Client: The target is L-2,4-diaminobutyric acid acetyltransferase from Alphaproteobacteria.

Target sequence: MQIEISKKAAPGPAMSGGVRFRKPTSEDGASVWRLIGELDALDDNSMYCNLLQCTHFADTCIVAERDDEVVGWVSAYLPPAKQGTLFVWQVAVAPKMRGRGLAKKMLKALLDREVCEDVSHIESTITRDNDASWGLFRSIASEFDGDLTERPHFRRDDHFDGEHATEYLCRIGPIETGDMASAA

Starting binder: VEENPDGTLSARILVRRGDEEVPELLVIDVAGASPAQRARNRALLAEMARDFIRAGELEAAPR

Backbone model:
């Protein structure tokens, strides 16, 4: 098992089979849209919505790329009315990449970015039966030693007119991010 | 784990594929990151390396 060998920048196809975490660009919108469309557990967005996420919100989104293919995606943003909160909108991992903890690793890399230096809480809305998402956020809460709370947020009958299951607000915090730790 | 001039961190690993070990490259773009951010992303790359290697072993295991 070898973890550290190369002294050089490690591009492209000669070292294929791994993964690169990076910010999205406008070139990623269609690939992100296709990845989401392949997964039954996610609500579809328009491709235009994904393009806006890849451009206007690029700093709070992350792509996992393998062999020039988008194989992982996190869309997130900093709600203007909730200072210190990162709201995670979507987390997608291509089925062939499962078993590697890729979703959690993308979120950890995202939280380490400068734009997230003041983040103390992570939020998402999750339906009751989405066991994978609950498992992910429980794992995040445990790793960052944050309290996890949940409450109904967008209710089936009150907000969705009976057309979707209730979305529960999963809120994790307080957590310690990198720059907050160094400021202490 | 290597810090590269282009602002990335990378780790080279060998992953089991059938009877062979195949090189794979794990990369995180960290341009502009503080020293503390880079240290955490180095640790994250080490976690990724362990999990990618284990996933390859499980996929290659006879059962």
């Amino acid at each position: 098992m070898q973890i550290e060998i190369s002294k050089k920048a490690a591009p492209g196809p000669a070292m294929s089979g791994g993964v690169r975490f990076r910010k999205p660009t406008s070139e990623d919108g269609a690939s992100v849209w296709r990845l989401i469309g392949e997964l039954d557990a996610l609500d579809d967005n328009s491709m235009y919505c994904n393009l806006l996420q890849c451009t206007h919100f690029a700093d709070t989104c992350i792509v996992a790329e393998r062999d020039d293919e988008v194989v992982g995606w996190v869309s997130a943003y900093l709600p203007p009315a909730k200072q210190g909160t990162l709201f995670v909108w979507q987390v997608a991992v291509a089925p062939k990449m499962r078993g590697r903890g890729l979703a959690k690793k993308m979120l950890k890399a995202l939280l380490d970015r400068e734009v997230c230096e003041d983040v103390s809480h992570i939020e998402s809305t999750i339906t009751r039966d989405n066991d994978a998402s609950w498992g992910l956020f429980r794992s995040i809460a445990s790793e960052f030693d944050g309290d996890l709370t949940e409450r109904p947020h967008f209710r089936r009958d009150d907000h969705f007119d009976g057309e979707h299951a209730t979305e529960y607000l999963c809120r994790i915090g307080p957590i310690e991010t990198g720059d907050m730790a160094s400021a202490a | 784990v290597e810090e590269n001039p282009d602002g990335t961190l990378s780790a080279r690993i060998l992953v089991r594929r059938g009877d062979e070990e195949v090189p794979e490259l794990l990369v995180i773009d960290v341009a502009g990151a503080s020293p503390a951010q880079r240290a955490r992303n180095r640790a994250l790359l080490a976690e990724m390396a362990r999990d990618f290697i284990r996933a390859g072993e499980l996929e290659a295991a006879p059962r």

Consultant: Every structure and outcome here is a computer prediction rather than a measurement.

Client: What does p.Leu26Ala do to the binder?

Consultant: The modelled interface deteriorates sharply. Leu26, in the binder's third strand, rests against target Gly18, and with alanine no reliable binding pose emerges. Glycine has no side chain to offer, so the binder probably has to supply the bulk that closes this gap.

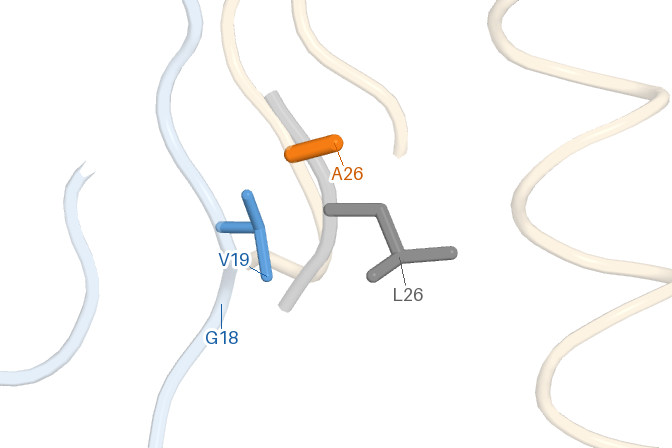
The p.Leu26Ala replacement beside target Gly18 and Val19, with the old side chain gray, the new one orange and target residues blue. Here and below, any dashes link polar atoms that lie close in one sampled model; a bond that most other predictions lack is treated as absent in the text.

Client: And p.Ile53Ala?

Consultant: Here too the modelled interface deteriorates greatly. Ile53, in the binder's first helix, lies against target Met1, whereas the mutant has no dependable placement. Alanine may remove hydrophobic packing, either with the target or within the binder.

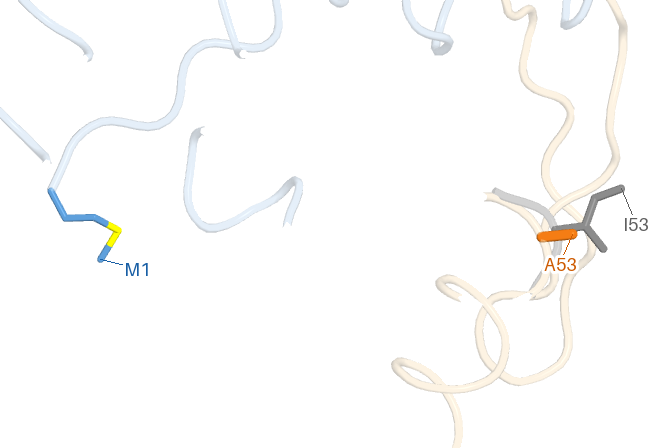
The p.Ile53Ala replacement near target Met1.

Client: What about p.Ile53Ala + p.Glu59Arg?

Consultant: The modelled interface deteriorates badly, with no convincing pose. Binder Glu59, farther along that helix, forms a salt bridge with target Arg100, and arginine would put like charges together. But p.Ile53Ala is already very damaging alone, so the charge reversal's cost is unknown.

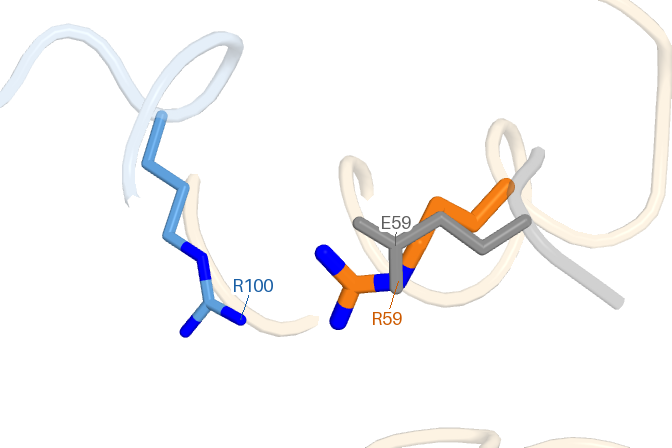
The p.Glu59Arg replacement with target Arg100.

Client: How does p.Leu14Asn + p.Leu26Phe fare?

Consultant: The modelled interface deteriorates. Binder Phe26 keeps leucine's contact with target Gly18 and also reaches Val19, but the binder shifts. Its Phe52 loses target Leu102, while its Gln37 gains a hydrogen bond to the backbone of target Arg113. Binder position 14, in the second strand, has no consistent target contact either way, although asparagine suits strands poorly. Either replacement could be responsible.

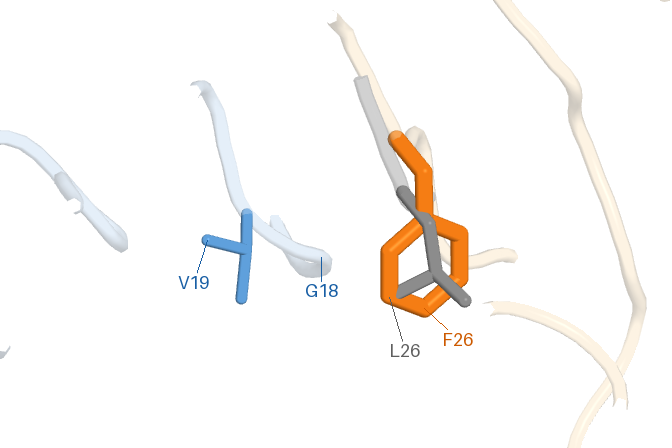
The p.Leu26Phe replacement beside target Gly18 and Val19.

Client: What happens with p.Glu24Tyr?

Consultant: There is a large deterioration in the modelled interface. Glu24, in the binder's third strand, lies over target Gly17 and Gly18 and pairs with Arg66. The mutant cannot be placed with confidence, plausibly because tyrosine gives up the negative charge and brings a bulky ring close to the target's backbone.

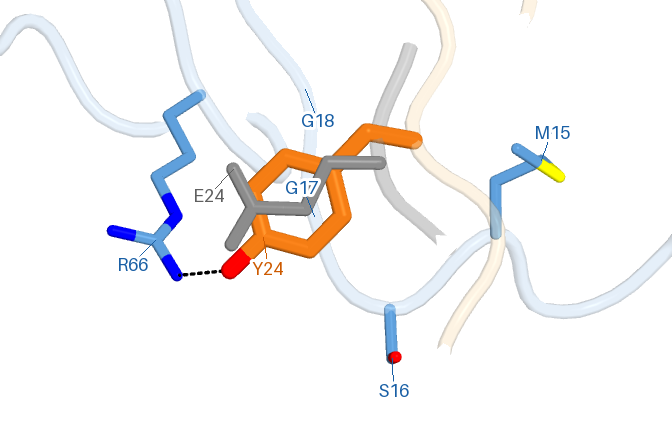
The p.Glu24Tyr replacement with target Met15 through Gly18 and Arg66.

Client: And p.Phe52Ser?

Consultant: The modelled interface deteriorates severely. From the binder's first helix, Phe52 nestles among target Val19, Met97, Arg100 and Leu102. Small, polar serine would leave that largely hydrophobic patch unfilled, which likely explains why no firm pose remains.

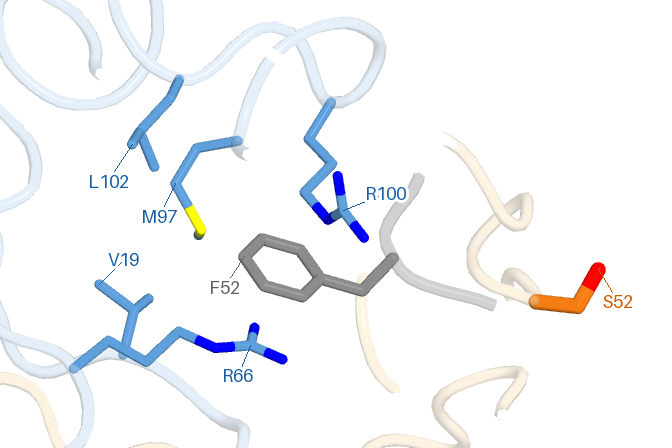
The p.Phe52Ser mutant laid onto the earlier pose, with target Val19, Arg66, Met97, Arg100 and Leu102.

Client: What comes of p.Glu47Asp + p.Asp51Glu?

Consultant: This pair makes the modelled interface deteriorate. Originally, in the binder's first helix, Glu47 bridges to target Lys108, despite sitting near the like-charged target Glu143, and Asp51 bridges to target Lys105. In the mutant the pose moves, Asp47 takes over Lys105 and leaves Lys108, and Glu51 only leans on target Arg100. The charges are unchanged, so reach seems to matter. The starting binder is still the current lead.

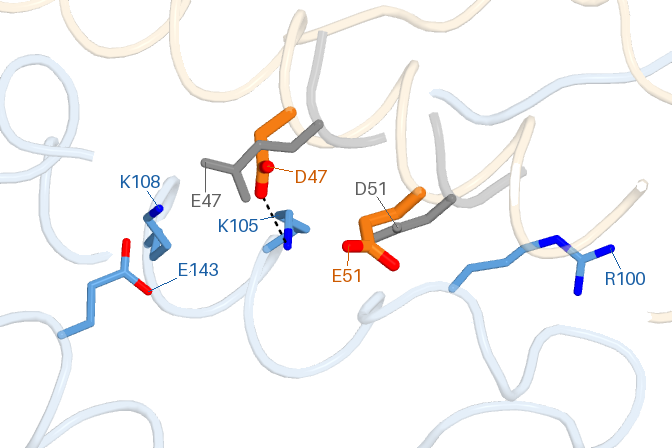
The p.Glu47Asp and p.Asp51Glu replacements with target Arg100, Lys105, Lys108 and Glu143.

Client: How about p.Glu2Arg + p.Ala61Pro?

Consultant: The modelled interface improves, and this mutant becomes the current lead. Glu2, in the binder's first strand, touches target Ser6, but Arg2 has no stable partner. Binder position 61, in a loop, has none before or after. The contacts don't explain the gain. Arginine might suit the nearby target Glu4, or proline might stiffen the binder's tail, but neither is tested alone.

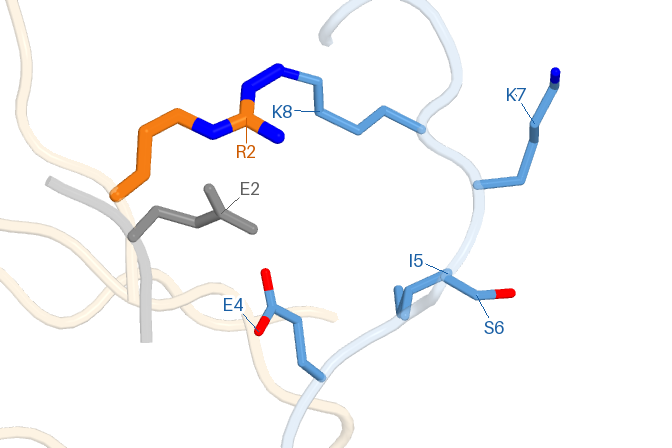
The p.Glu2Arg replacement near target Glu4 through Lys8.

Client: On that background, what does p.Arg2Trp + p.Arg17Gln give?

Consultant: Against the current lead, the modelled interface deteriorates. Binder Arg17, in the second strand, sits near target Arg66, and Gln17 removes that like-charge encounter while only grazing it. Trp2, like Arg2, finds no lasting target contact. Elsewhere, binder Glu47 picks up target Lys105, and binder Glu24 loses target Gly18. Any relief from repulsion is apparently outweighed, though the two replacements can't be separated.

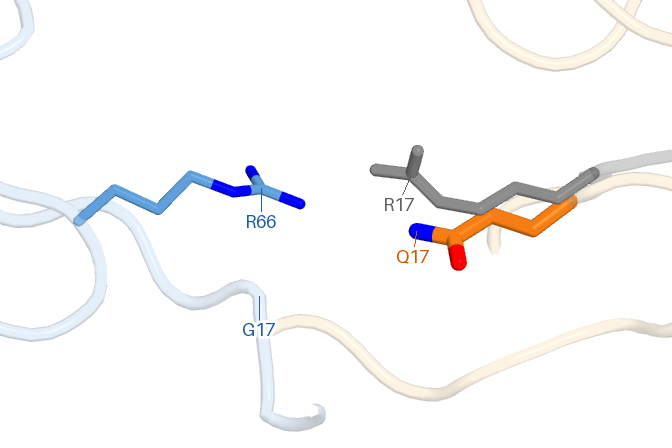
The p.Arg17Gln replacement near target Gly17 and Arg66.

Client: And p.Ile53Arg?

Consultant: The modelled interface deteriorates, though it keeps a pose. In the current lead, binder Ile53 no longer touches the target consistently, and neither does Arg53. Elsewhere, binder Arg40 loses target Gly178. The effect may be indirect: perhaps isoleucine supports the binder's own packing, which arginine's long stem preserves better than alanine does.

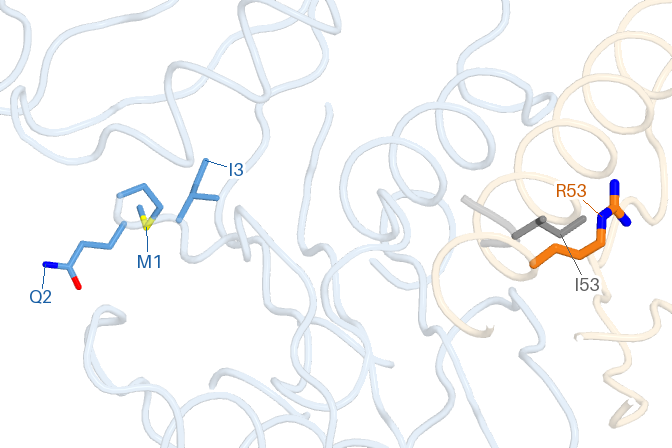
The p.Ile53Arg replacement near target Met1, Gln2 and Ile3.

Client: What is the result of p.Asp29Phe + p.Ala55Ser?

Consultant: The modelled interface deteriorates steeply, leaving no trustworthy pose. Asp29, in the binder's third strand, forms a salt bridge with target Arg20, touches Arg22 and hydrogen-bonds backbone to backbone with Phe21. Phenylalanine cannot make that salt bridge. Serine also adds polarity where Ala55, in the binder's first helix, meets target Arg100. Both could contribute.

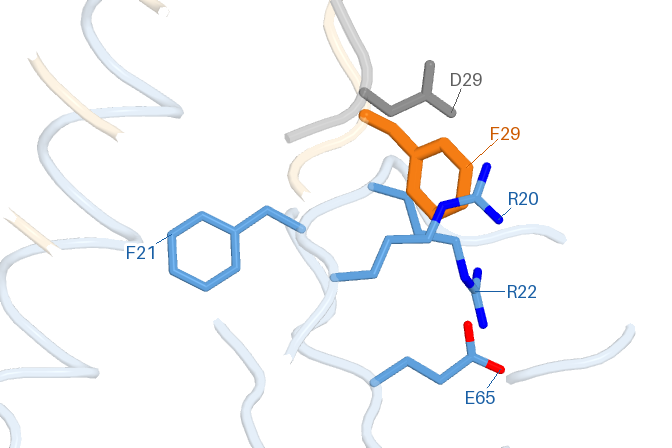
The p.Asp29Phe replacement, with the mutant laid onto the earlier pose, beside target Arg20, Phe21, Arg22 and Glu65.

Client: What about p.Leu14Arg + p.Ile53Ala?

Consultant: The modelled interface deteriorates heavily. Neither binder position holds a regular target contact in the current lead, yet the mutant finds no clear pose. Disturbed packing within the binder is one possibility. Since p.Ile53Ala is so harmful to the starting binder, this says little about Arg14.

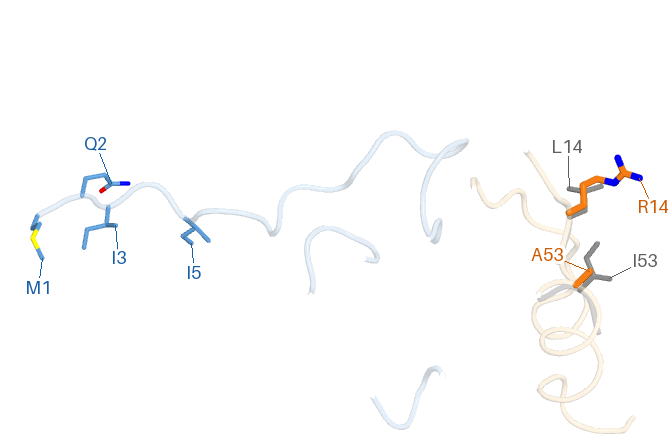
The p.Leu14Arg and p.Ile53Ala replacements, with target Met1, Gln2, Ile3 and Ile5.

Client: And p.Ile13His + p.Glu24Lys?

Consultant: A major deterioration of the modelled interface follows, and the pose becomes uncertain. Binder Glu24 covers target Gly17 and Gly18 in the current lead, and lysine would bring positive charge toward target Arg66. Ile13, in the binder's second strand, has no persistent target contact, but histidine there might unsettle the fold. The blame can't be divided.

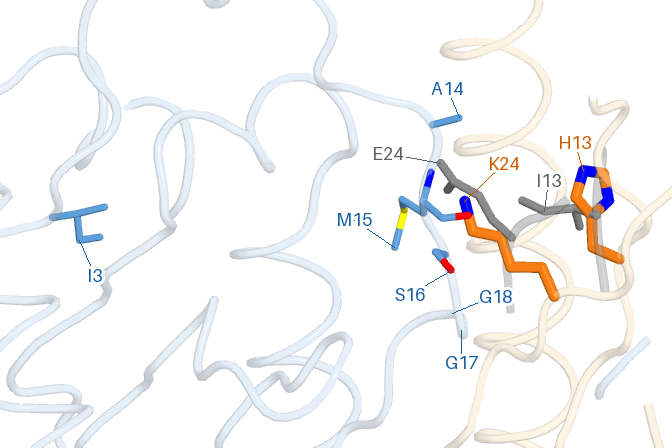
The p.Ile13His and p.Glu24Lys replacements, with target Ile3 and Ala14 through Gly18.

Client: How does p.Ile13Ser + p.Met48Ile turn out?

Consultant: The modelled interface deteriorates drastically, with no settled pose. Met48, in the binder's first helix, fits against target Phe21 and Lys105, where shorter, branched isoleucine may lack the reach and flexibility. Serine at binder position 13 could instead weaken the fold, so neither replacement is singled out.

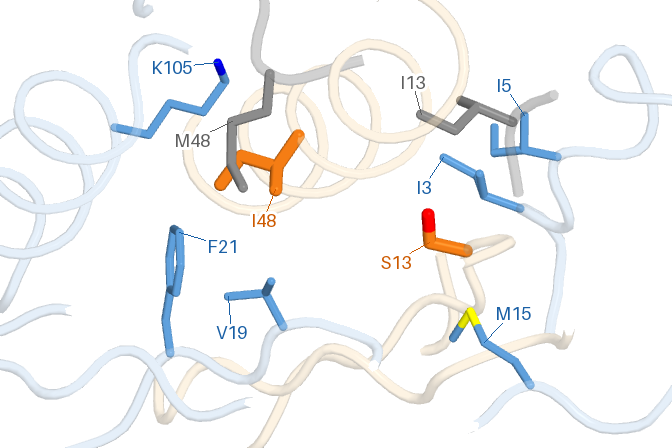
The p.Ile13Ser and p.Met48Ile replacements, with target Ile3, Ile5, Met15, Val19, Phe21 and Lys105.

Client: What does p.Gly7Asp do?

Consultant: The modelled interface improves, making this the current lead, with Arg2 and Pro61 retained. Position 7, in the binder's second strand, makes no steady contact with the target as either residue, but the pose shifts. Binder Gln37 moves its hydrogen bond from the backbone of target Asp112 to that of Arg113, binder Glu47 gains target Lys105, and binder Arg40 loses target Gly178. The gained contacts also appear in poorer mutants, so they don't explain the result. Aspartate may subtly reshape the binder.

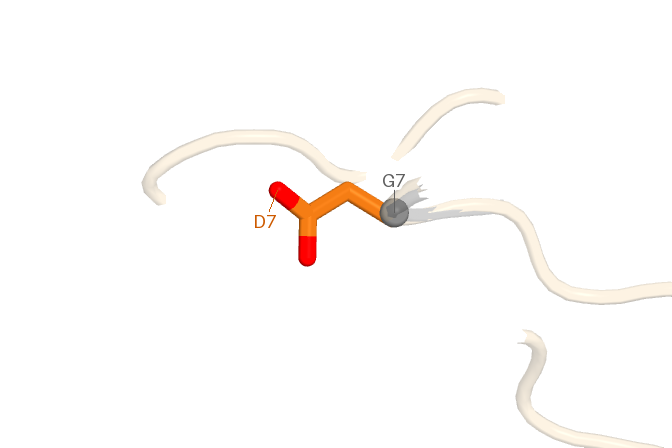
The p.Gly7Asp replacement, with the old binder laid onto the new pose and no target residue close enough to draw.

Client: And p.Ala55Gly?

Consultant: Compared with the current lead, the modelled interface deteriorates dramatically. Binder Ala55 presses on target Arg100, whereas glycine only brushes Gly99 and Arg100. The binder moves, its Asp51 losing target Arg100 and its Leu26 losing target Gly18. Dropping the methyl group probably both removes a snug contact and loosens the helix.

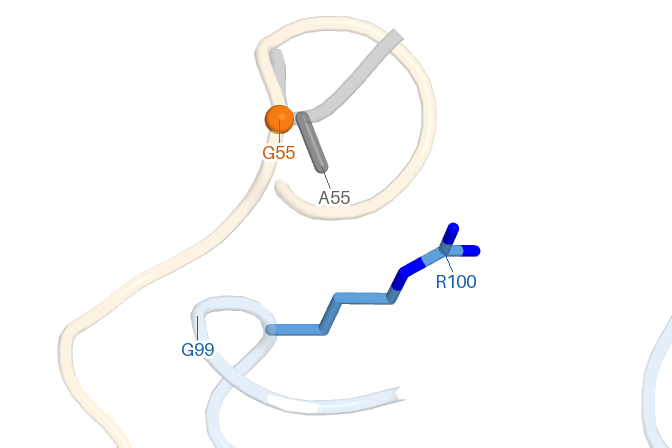
The p.Ala55Gly replacement beside target Gly99 and Arg100.

Client: Which design is best overall?

Consultant: The one carrying p.Glu2Arg + p.Gly7Asp + p.Ala61Pro. Its modelled interface improves greatly on the start and is confidently predicted. In this design, binder Arg2 does form a salt bridge with target Glu4.

Final binder: VRENPDDTLSARILVRRGDEEVPELLVIDVAGASPAQRARNRALLAEMARDFIRAGELEAPPR

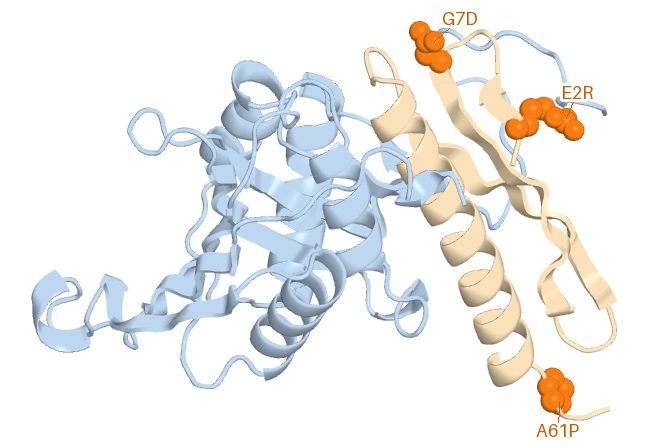
The whole final complex, with the target pale blue, the binder pale orange and side chains that differ from the start as orange spheres.

Client: What does this target want from a binder?

Consultant: The predictions favor a strand and a helix working together. The binder's strand pairs its backbone with target Val19 and Phe21 through Leu25, Val27 and Asp29. Beside those, it favors leucine at 26 over target Gly18, and acidic residues at 24 and 29 facing target Arg66 and Arg20.

On the binder's helix, the predictions favor aromatic Phe52 in the patch around target Val19, Met97 and Leu102, and small Ala55 against target Arg100. Hydrophobic Met48 covers target Phe21, and Leu44 lies along target Lys105, Lys108 and Ala109. Binder Glu47, Asp51 and Glu59 meet target Lys108, Lys105 and Arg100 respectively, while binder Gln37 and Arg40 engage target Asp112.

Avoid shrinking binder positions 26, 52, 53 or 55, putting tyrosine at 24, or swapping the acids at 47 and 51. Keeping binder Ile13 and Leu14 is prudent, though they change only alongside other replacements. The predicted gains come from binder positions 2, 7 and 61, with the first and last changed together, all outside the central contacts, which the predictions favor leaving intact.